Biochemist: The target is the response regulatory domain of hybrid signal transduction histidine kinase B from Dictyostelium discoideum.

Target sequence: KILLVEDNFVNVKIFSKLLKDSGYIFDVAHNGVEAVECVKKGAYDLILMDCQMPEMDGFEATTAIRELEKSNLIESPPSKKHSHVVIVALTANSGYKDKQKCLSVGMNDFLQKPIKTSDILIQMIKKH

Starting nanobody: QVQLVEYGGGSVQAGGYLRLSCVASGSISNALFIGWYRQAPGKERELVASINIEGKIDYADSVKGRFTISRDNAKNTVYLQMNSLKPEDTAVYYCAALVKRERFKAYWGQGTQVTVSS

In silico complex, binder last:
């Protein structure tokens, strides 16, 4: 099960279409606060986390989610493949410095926006 | 540093009611959320009810319509009103919060026993 976290209406439509057409089950959160609410209510195997969002950005949301895991405030991923939810950053920036920030807050991987093909997204999901 | 202490647990007959309170030693006004979890014998801990920083309230399906969460920021206290109690509500009830200072930190209370007799 996938959680898509994205504040941009157009990107939500694009990513939702790609996920639906590929047969994935997913929920949508529109900011970091909503993302935390979603993970409190249900377990996810993968979170696609937009880095730049108002209210609570993707980096802050990731640190909150990792603390929730550490403190046993949320459930483990339902697939049992991983003990922690996999968080993949959605970022417009692909520099070394940006990648290091993603990893330092507890993200597992990243995708550069815009997503050029559905194959890139599907390959990332399958990798995890 | 925040400490959470639960009060109000006890034994009650099915159909009865109890009110739990969770008193915090530090400010919880900036908590991303605060709420109640419970753990029955042999079961995993589950979220019962929470209030987030935006004031959004969420309940587990098993307690909707019967339990009410509320908060009093002046007293740094969160309440759980439990009505129409059932034997399956028997559990240790924990208060928990996620609070940001420099970074997010989770806090748990010690728990209070609620026992519902049929």
């Amino acid at each position: 099960k996938i959680l898509l976290v994205e504040d941009n209406f157009v990107n939500v439509k694009i990513f939702s279409k790609l996920l639906k057409d590929s047969g994935y089950i997913f929920d949508v959160a529109h900011n970091g606060v909503e993302a935390v609410e979603c993970v409190k209510k249900g377990a996810y195997d993968l979170i696609l986390m937009d880095c730049q969002m108002p209210e609570m950005d993707g980096f802050e949301a990731t640190t909150a989610i990792r603390e929730l895991e550490k403190s046993n405030l949320i459930e483990s991923p339902p697939s049992k493949k991983h003990s922690h939810v996999v968080i993949v950053a959605l970022t417009a920036n692909s520099g070394y410095k940006d990648k290091q920030k993603c990893l330092s807050v507890g993200m597992n991987d990243f995708l550069q926006k815009p997503i050029k093909t559905s194959d890139i997204l599907i390959q990332m999901i399958k990798k995890h | 540093q925040v400490q959470l202490v639960e009060y109000g647990g006890g034994s009650v007959q099915a159909g009865g009611y109890l009110r739990l309170s969770c008193v915090a030693s530090g400010s919880i006004s900036n908590a991303l959320f605060i709420g109640w979890y419970r753990q029955a014998p042999g079961k995993e801990r589950e979220l019962v009810a929470s209030i987030n920083i935006e004031g959004k309230i969420d309940y587990a399906d098993s307690v909707k319509g019967r339990f009410t969460i509320s908060r009093d920021n002046a007293k740094n206290t969160v309440y759980l009103q439990m009505n129409s109690l059932k034997p399956e509500d028997t559990a240790v009830y924990y208060c928990a919060a996620l609070v940001k200072r420099e970074r997010f930190k989770a806090y748990w209370g010690q728990g209070t026993q609620v026992t519902v007799s049929s």

Structural biologist: All structures and binding effects here come from computation rather than measurement.

Biochemist: The first candidate changes the nanobody's F to L at position 104, numbering sequentially along each chain. This CDR3 phenylalanine rests against the target's M56, A64 and E67. Does predicted binding go down?

Structural biologist: Yes, sharply, and the candidate has no reliable docked position. Leucine is hydrophobic too, but probably cannot cover this patch as a broad aromatic ring does.

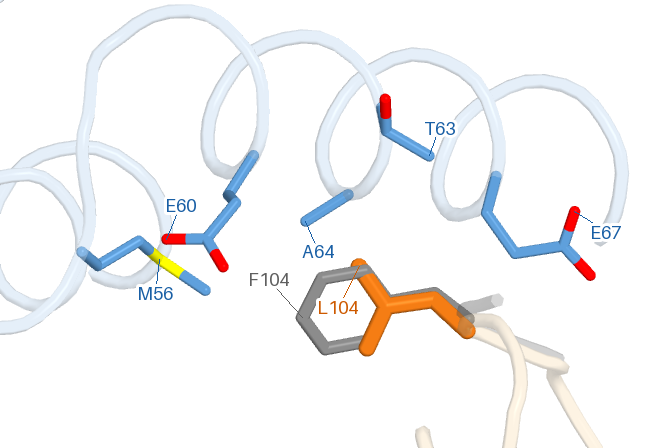
F to L at position 104 beside target M56, A64 and E67, with the old side chain gray, the new one orange and target residues blue. The close-ups each come from a single predicted structure, whose polar contacts are dashed; some don't hold up in repeat predictions, and the text doesn't count them.

Biochemist: Next is E to Y at position 54, in CDR2. The glutamate touches target V33 and sits near the like-charged E55. Would this be expected to bind less well than the parent, the best design so far?

Structural biologist: Yes, less well. Tyrosine keeps the V33 contact and hydrogen-bonds to E55, but the binder's N52 loses its hold on target E37, and its D58 comes away from K41. The bulky ring may disturb the loop, outweighing the relief from repulsion.

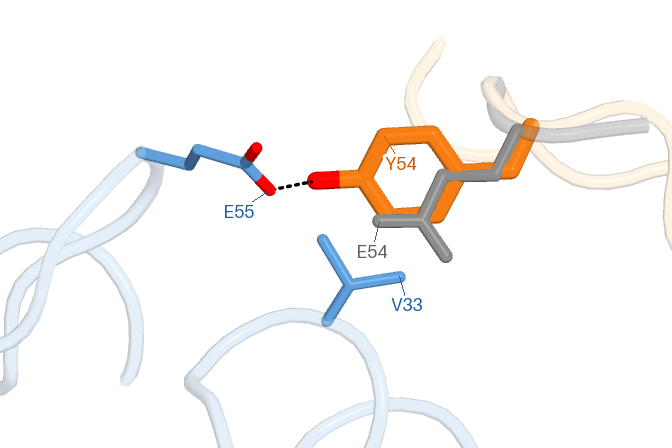
E to Y at position 54, with target V33 and E55.

Biochemist: In CDR2, S50 hydrogen-bonds to target K40. Does S to T at position 50 do anything to predicted binding?

Structural biologist: Yes, it strengthens it, so this becomes the parent. Threonine keeps the hydrogen bond. No new contact explains the gain, though the added methyl may steady the hydroxyl beside the lysine.

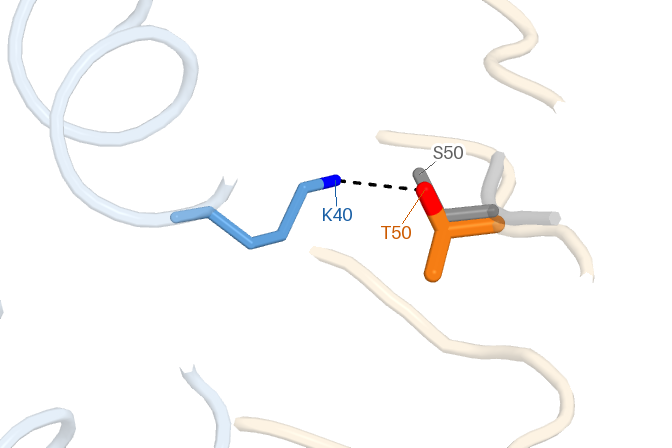
S to T at position 50, with target K40.

Biochemist: L98 in CDR3 lies against target E67, L68 and L73. After L to V at position 98, does modelled binding fall?

Structural biologist: Yes, it falls. Valine reaches only L68. The binder's F104 picks up target T63, but K100 loses its salt bridge to E60, and A106 its backbone hydrogen bond and packing with E67. The shorter side chain seems to shift how this parent's CDR3 sits.

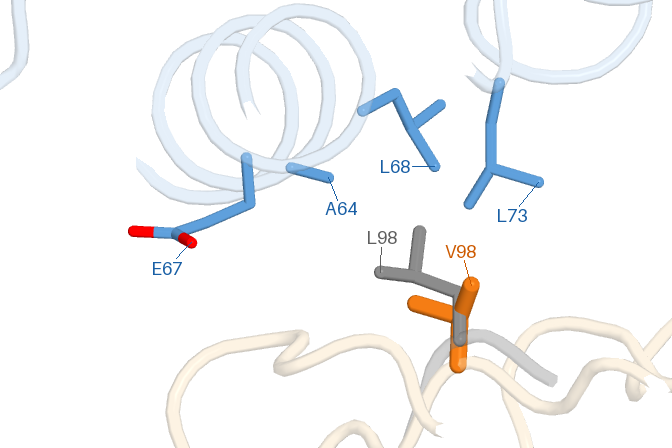
L to V at position 98, with target E67, L68 and L73.

Biochemist: Now F to Y at position 33, in CDR1, where the ring nestles among target V36, K40, L68 and L73. Would the prediction be weaker than the parent's?

Structural biologist: Yes, weaker. Tyrosine keeps V36, K40 and L68 but loses L73, while the binder's L98 gains target A64. The hydroxyl finds no hydrogen-bond partner on the target, and is probably awkward in such a greasy spot.

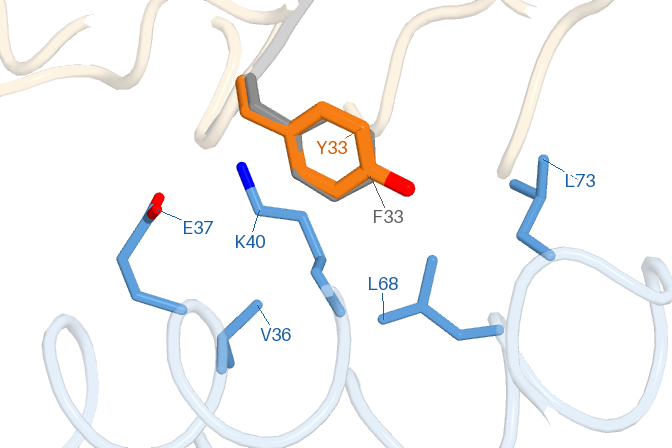
F to Y at position 33, with target V36, K40, L68 and L73.

Biochemist: Take the same phenylalanine, with target K40 among its neighbours. Does F to E at position 33 affect computed binding?

Structural biologist: Yes, it weakens it greatly, leaving no trustworthy complex. Glutamate could in principle pair with the lysine, but losing the ring and placing a charge beside V36 and L68 probably costs much more.

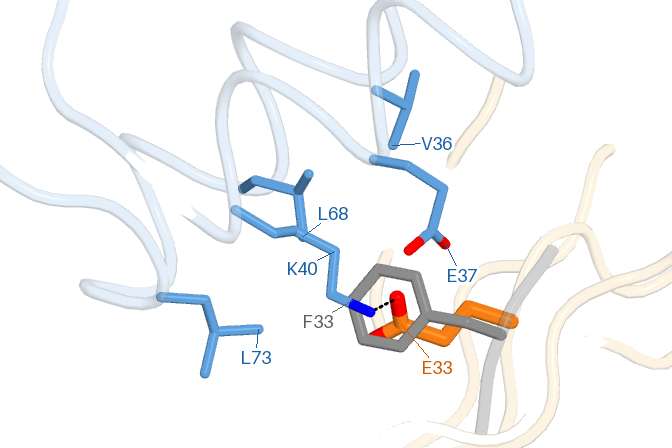
F to E at position 33, with target V36, K40, L68 and L73.

Biochemist: In the current parent, F104 contacts target M56, E60 and A64. With F to W at position 104, does predicted binding drop?

Structural biologist: No, it stays about level, and the parent is retained. Tryptophan covers the same residues and adds a hydrogen bond to E60, without clear benefit. Together with the leucine result, that suggests a large aromatic face is what matters.

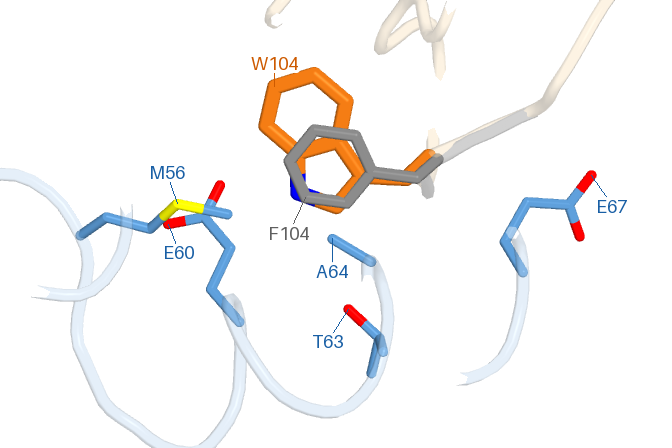
F to W at position 104, with target M56, E60 and A64.

Biochemist: D58 in CDR2 packs and forms a salt bridge with target K41, and lies near the negative E37. Would D to L at position 58 be expected to bind less well than the parent?

Structural biologist: No, it is predicted to bind better, and it is carried forward with T50. Leucine lies against both K40 and K41. The binder's K56 is no longer near the like-charged K41, and L98 gains target A64. Lysines have long hydrocarbon stems, and covering them while easing repulsion is plausibly worth more than an exposed salt bridge.

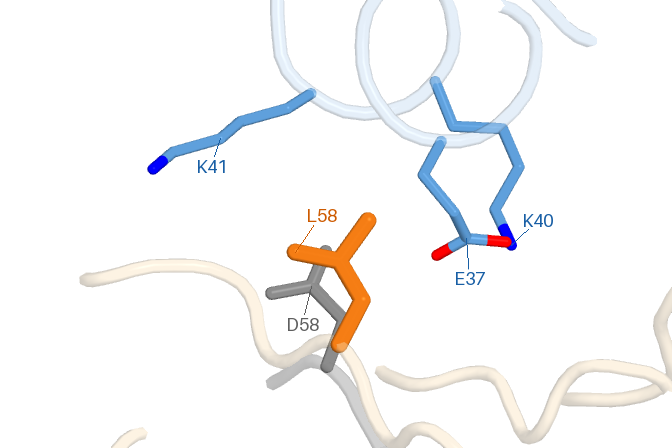
D to L at position 58, with target E37, K40 and K41.

Biochemist: This candidate combines F to W at position 33, T to S at 50, E to D at 54 and K to G at 100. In the parent, F33 touches target V36, K40 and L68, T50 bonds to and packs against K40, E54 meets V33 near E55, and K100 pairs with E60. Does the set alter predicted binding?

Structural biologist: Yes, it weakens it severely, and no convincing complex emerges. Tryptophan may crowd its site, serine undoes an earlier gain, and glycine removes a salt bridge. The blame cannot be assigned to any one change.

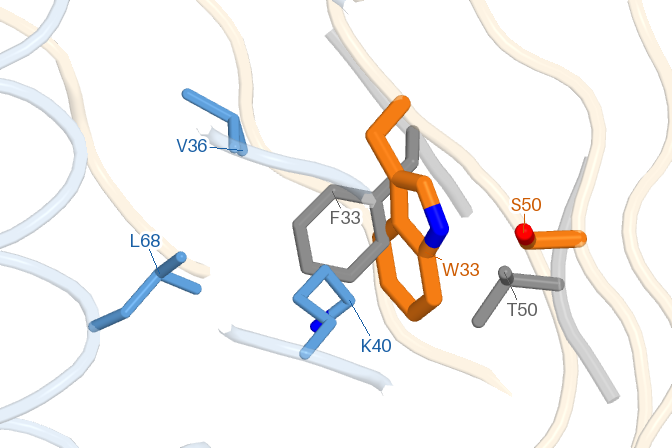
F to W at position 33 and T to S at position 50, with target V36, K40 and L68.

Biochemist: Next come F to A at position 33, T to L at 50, N to F at 52 and L to I at 58. Besides the F33 and T50 contacts, these involve N52's hydrogen bond to target E37 and L58's packing on K40 and K41. Does modelled binding go down?

Structural biologist: Yes, a long way, with no dependable binding arrangement. Alanine removes the ring, and the side chains now at 50 and 52 cannot hydrogen-bond. Any of these could matter, and isoleucine's own effect is hidden.

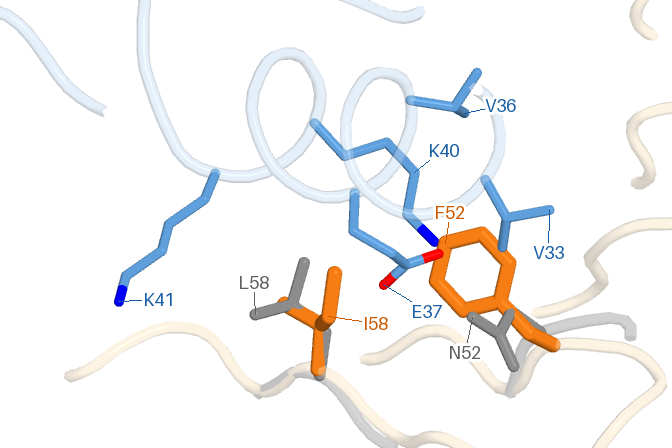
L to I at position 58 and N to F at position 52, overlaid on the parent's pose, with target E37, K40 and K41.

Biochemist: Consider F to W at position 33, N to R at 52, E to Y at 54 and K to P at 100. The old residues meet the target's V36, K40 and L68 patch, E37, V33 and E60, respectively. Would predicted binding be poorer than the parent's?

Structural biologist: Yes, far poorer, and its placement is uncertain. Arginine might complement E37, but it is much longer than asparagine, while proline removes the charge facing E60 and constrains CDR3. Again, the effects cannot be separated.

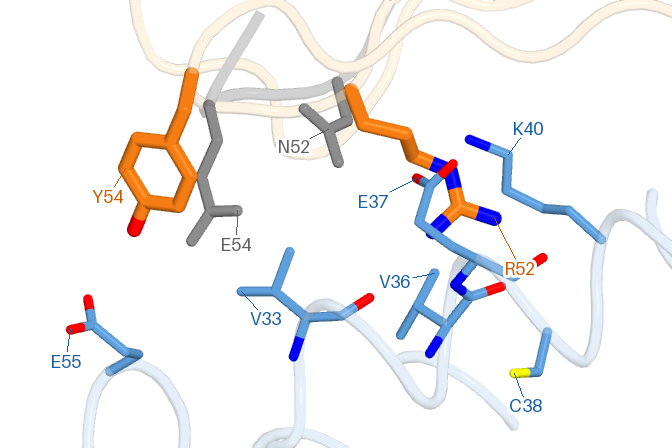
E to Y at position 54 and N to R at position 52, overlaid on the parent's pose, with target V33, E37 and E55.

Biochemist: A106 in CDR3 sits against target E67 and hydrogen-bonds to it through the backbone. Does A to K at position 106 make a difference in the prediction?

Structural biologist: Yes, predicted binding is much weaker, with no credible pose. A lysine near glutamate sounds attractive, but the close backbone approach may leave room for only a small side chain.

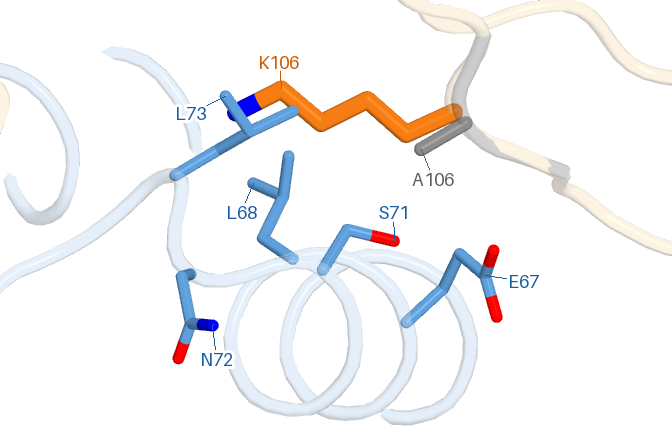
A to K at position 106, overlaid on the parent's pose, with target E67, L68 and S71.

Biochemist: L to V at position 98 returns, now in the parent carrying L58, where L98 touches target A64, E67 and L68. Does computed binding decline?

Structural biologist: Yes, steeply, and this time no pose is dependable. As a lone change, valine probably leaves too much space between CDR3 and the target helix.

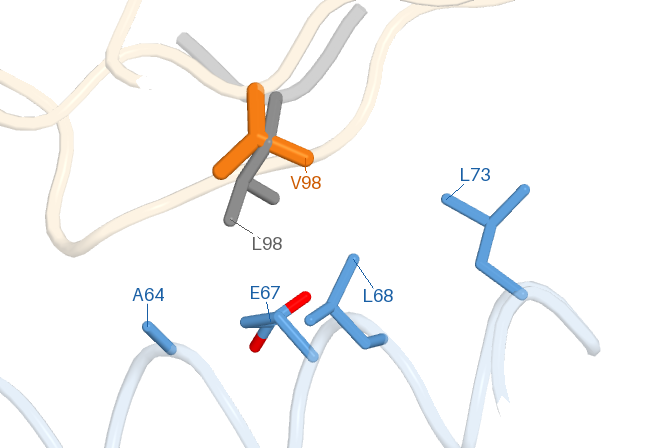
L to V at position 98, with target A64, E67 and L68.

Biochemist: Now E to N at position 54, L to V at 98, F to W at 104 and K to Q at 105. E54 touches target V33 near E55, L98 meets A64, E67 and L68, F104 covers M56, E60 and A64, and K105 grazes E67. Would this be expected to bind less well than the parent?

Structural biologist: No, it is predicted to bind better, and the whole set is carried forward. N54 hydrogen-bonds to target E55 instead of repelling it, and the binder's I53 now meets V33. W104 keeps the phenylalanine's contacts, V98 only brushes L68 and L73, and Q105 still grazes E67.

Alone, valine hurt and tryptophan was neutral, so context evidently matters. The larger ring may offset the smaller valine, or N54 may supply the gain, but no candidate isolates the cause.

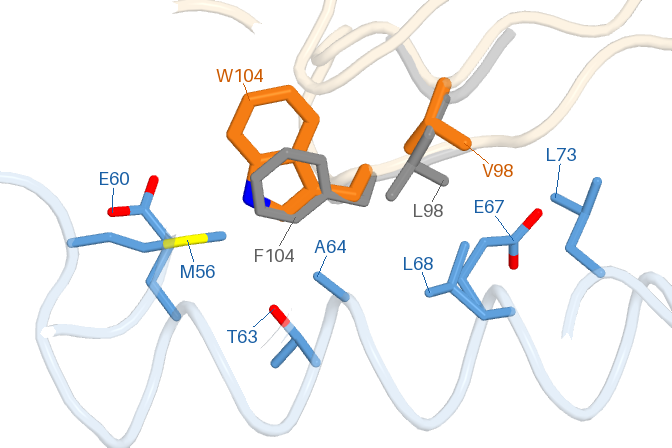
F to W at position 104 and L to V at position 98, with target M56, E60, A64, L68 and L73.

Biochemist: On that parent come F to I at position 33, T to S at 50, I to L at 53 and A to I at 106. The old residues contact the target's V36, K40 and L68 patch, K40, V33 and E67, respectively. Do these changes move predicted binding?

Structural biologist: Yes, they weaken it drastically, and the docking becomes unreliable. Losing the ring at 33 and adding bulk at 106 are plausible causes, though neither is separated from the rest.

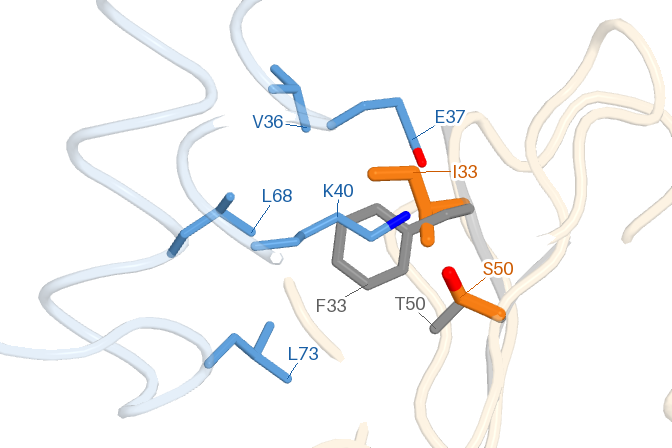
F to I at position 33 and T to S at position 50, overlaid on the parent's pose, with target V36, K40 and L68.

Biochemist: N54 hydrogen-bonds to target E55. After N to Y at position 54, does predicted binding go down?

Structural biologist: Yes, it goes down. Tyrosine also bonds to E55 and adds packing against V33, but the binder's W104 loses contact with target E60. As before, tyrosine here comes with losses elsewhere, suggesting that its bulk shifts the fit.

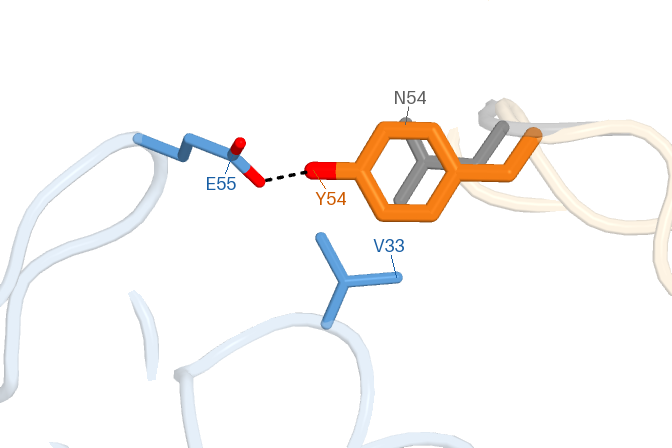
N to Y at position 54, with target V33 and E55.

Biochemist: Which design is best overall?

Structural biologist: The one carrying T50, N54, L58, V98, W104 and Q105. It is predicted to bind far better than the starting nanobody, and its interface is modelled with confidence.

Final sequence: QVQLVEYGGGSVQAGGYLRLSCVASGSISNALFIGWYRQAPGKERELVATININGKILYADSVKGRFTISRDNAKNTVYLQMNSLKPEDTAVYYCAAVVKRERWQAYWGQGTQVTVSS

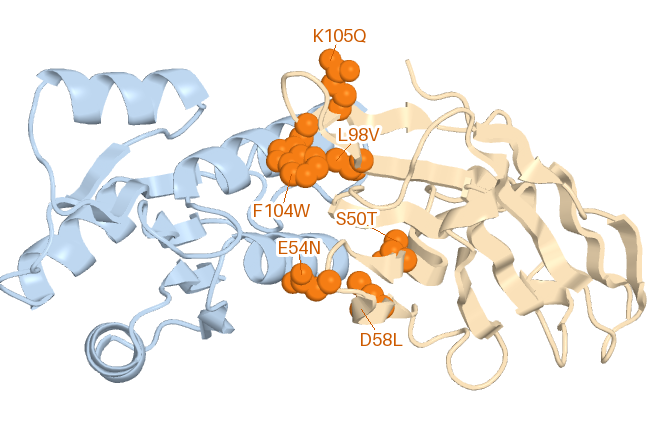
The whole final complex, with the target pale blue, the binder pale orange and side chains that differ from the start as orange spheres.

Biochemist: What does this target want from a binder?

Structural biologist: The predictions favor aromatic anchors: phenylalanine at binder position 33 against target V36, K40 and L68, and phenylalanine or tryptophan at 104 over M56 and A64. In CDR2, they favor threonine at 50 bonding to K40, and leucine at 58 along the stems of K40 and K41. A compact, neutral asparagine at 54 appears to suit E55, though it appears only in combination.

The best model also retains the binder's N52 against target E37, K100 paired with E60, and A106 close to E67. Binder L32 covers V36 and M56, while framework Y37 and W108 bond to the backbone of L73 and S71, respectively, and L47 meets K40. Of these, only A106 is probed on its own.

The predictions argue against a hydroxyl or negative charge at 33, tyrosine at 54, leucine at 104 and a long side chain at 106. They also disfavor shortening L98 by itself, since valine is accommodated only alongside other changes.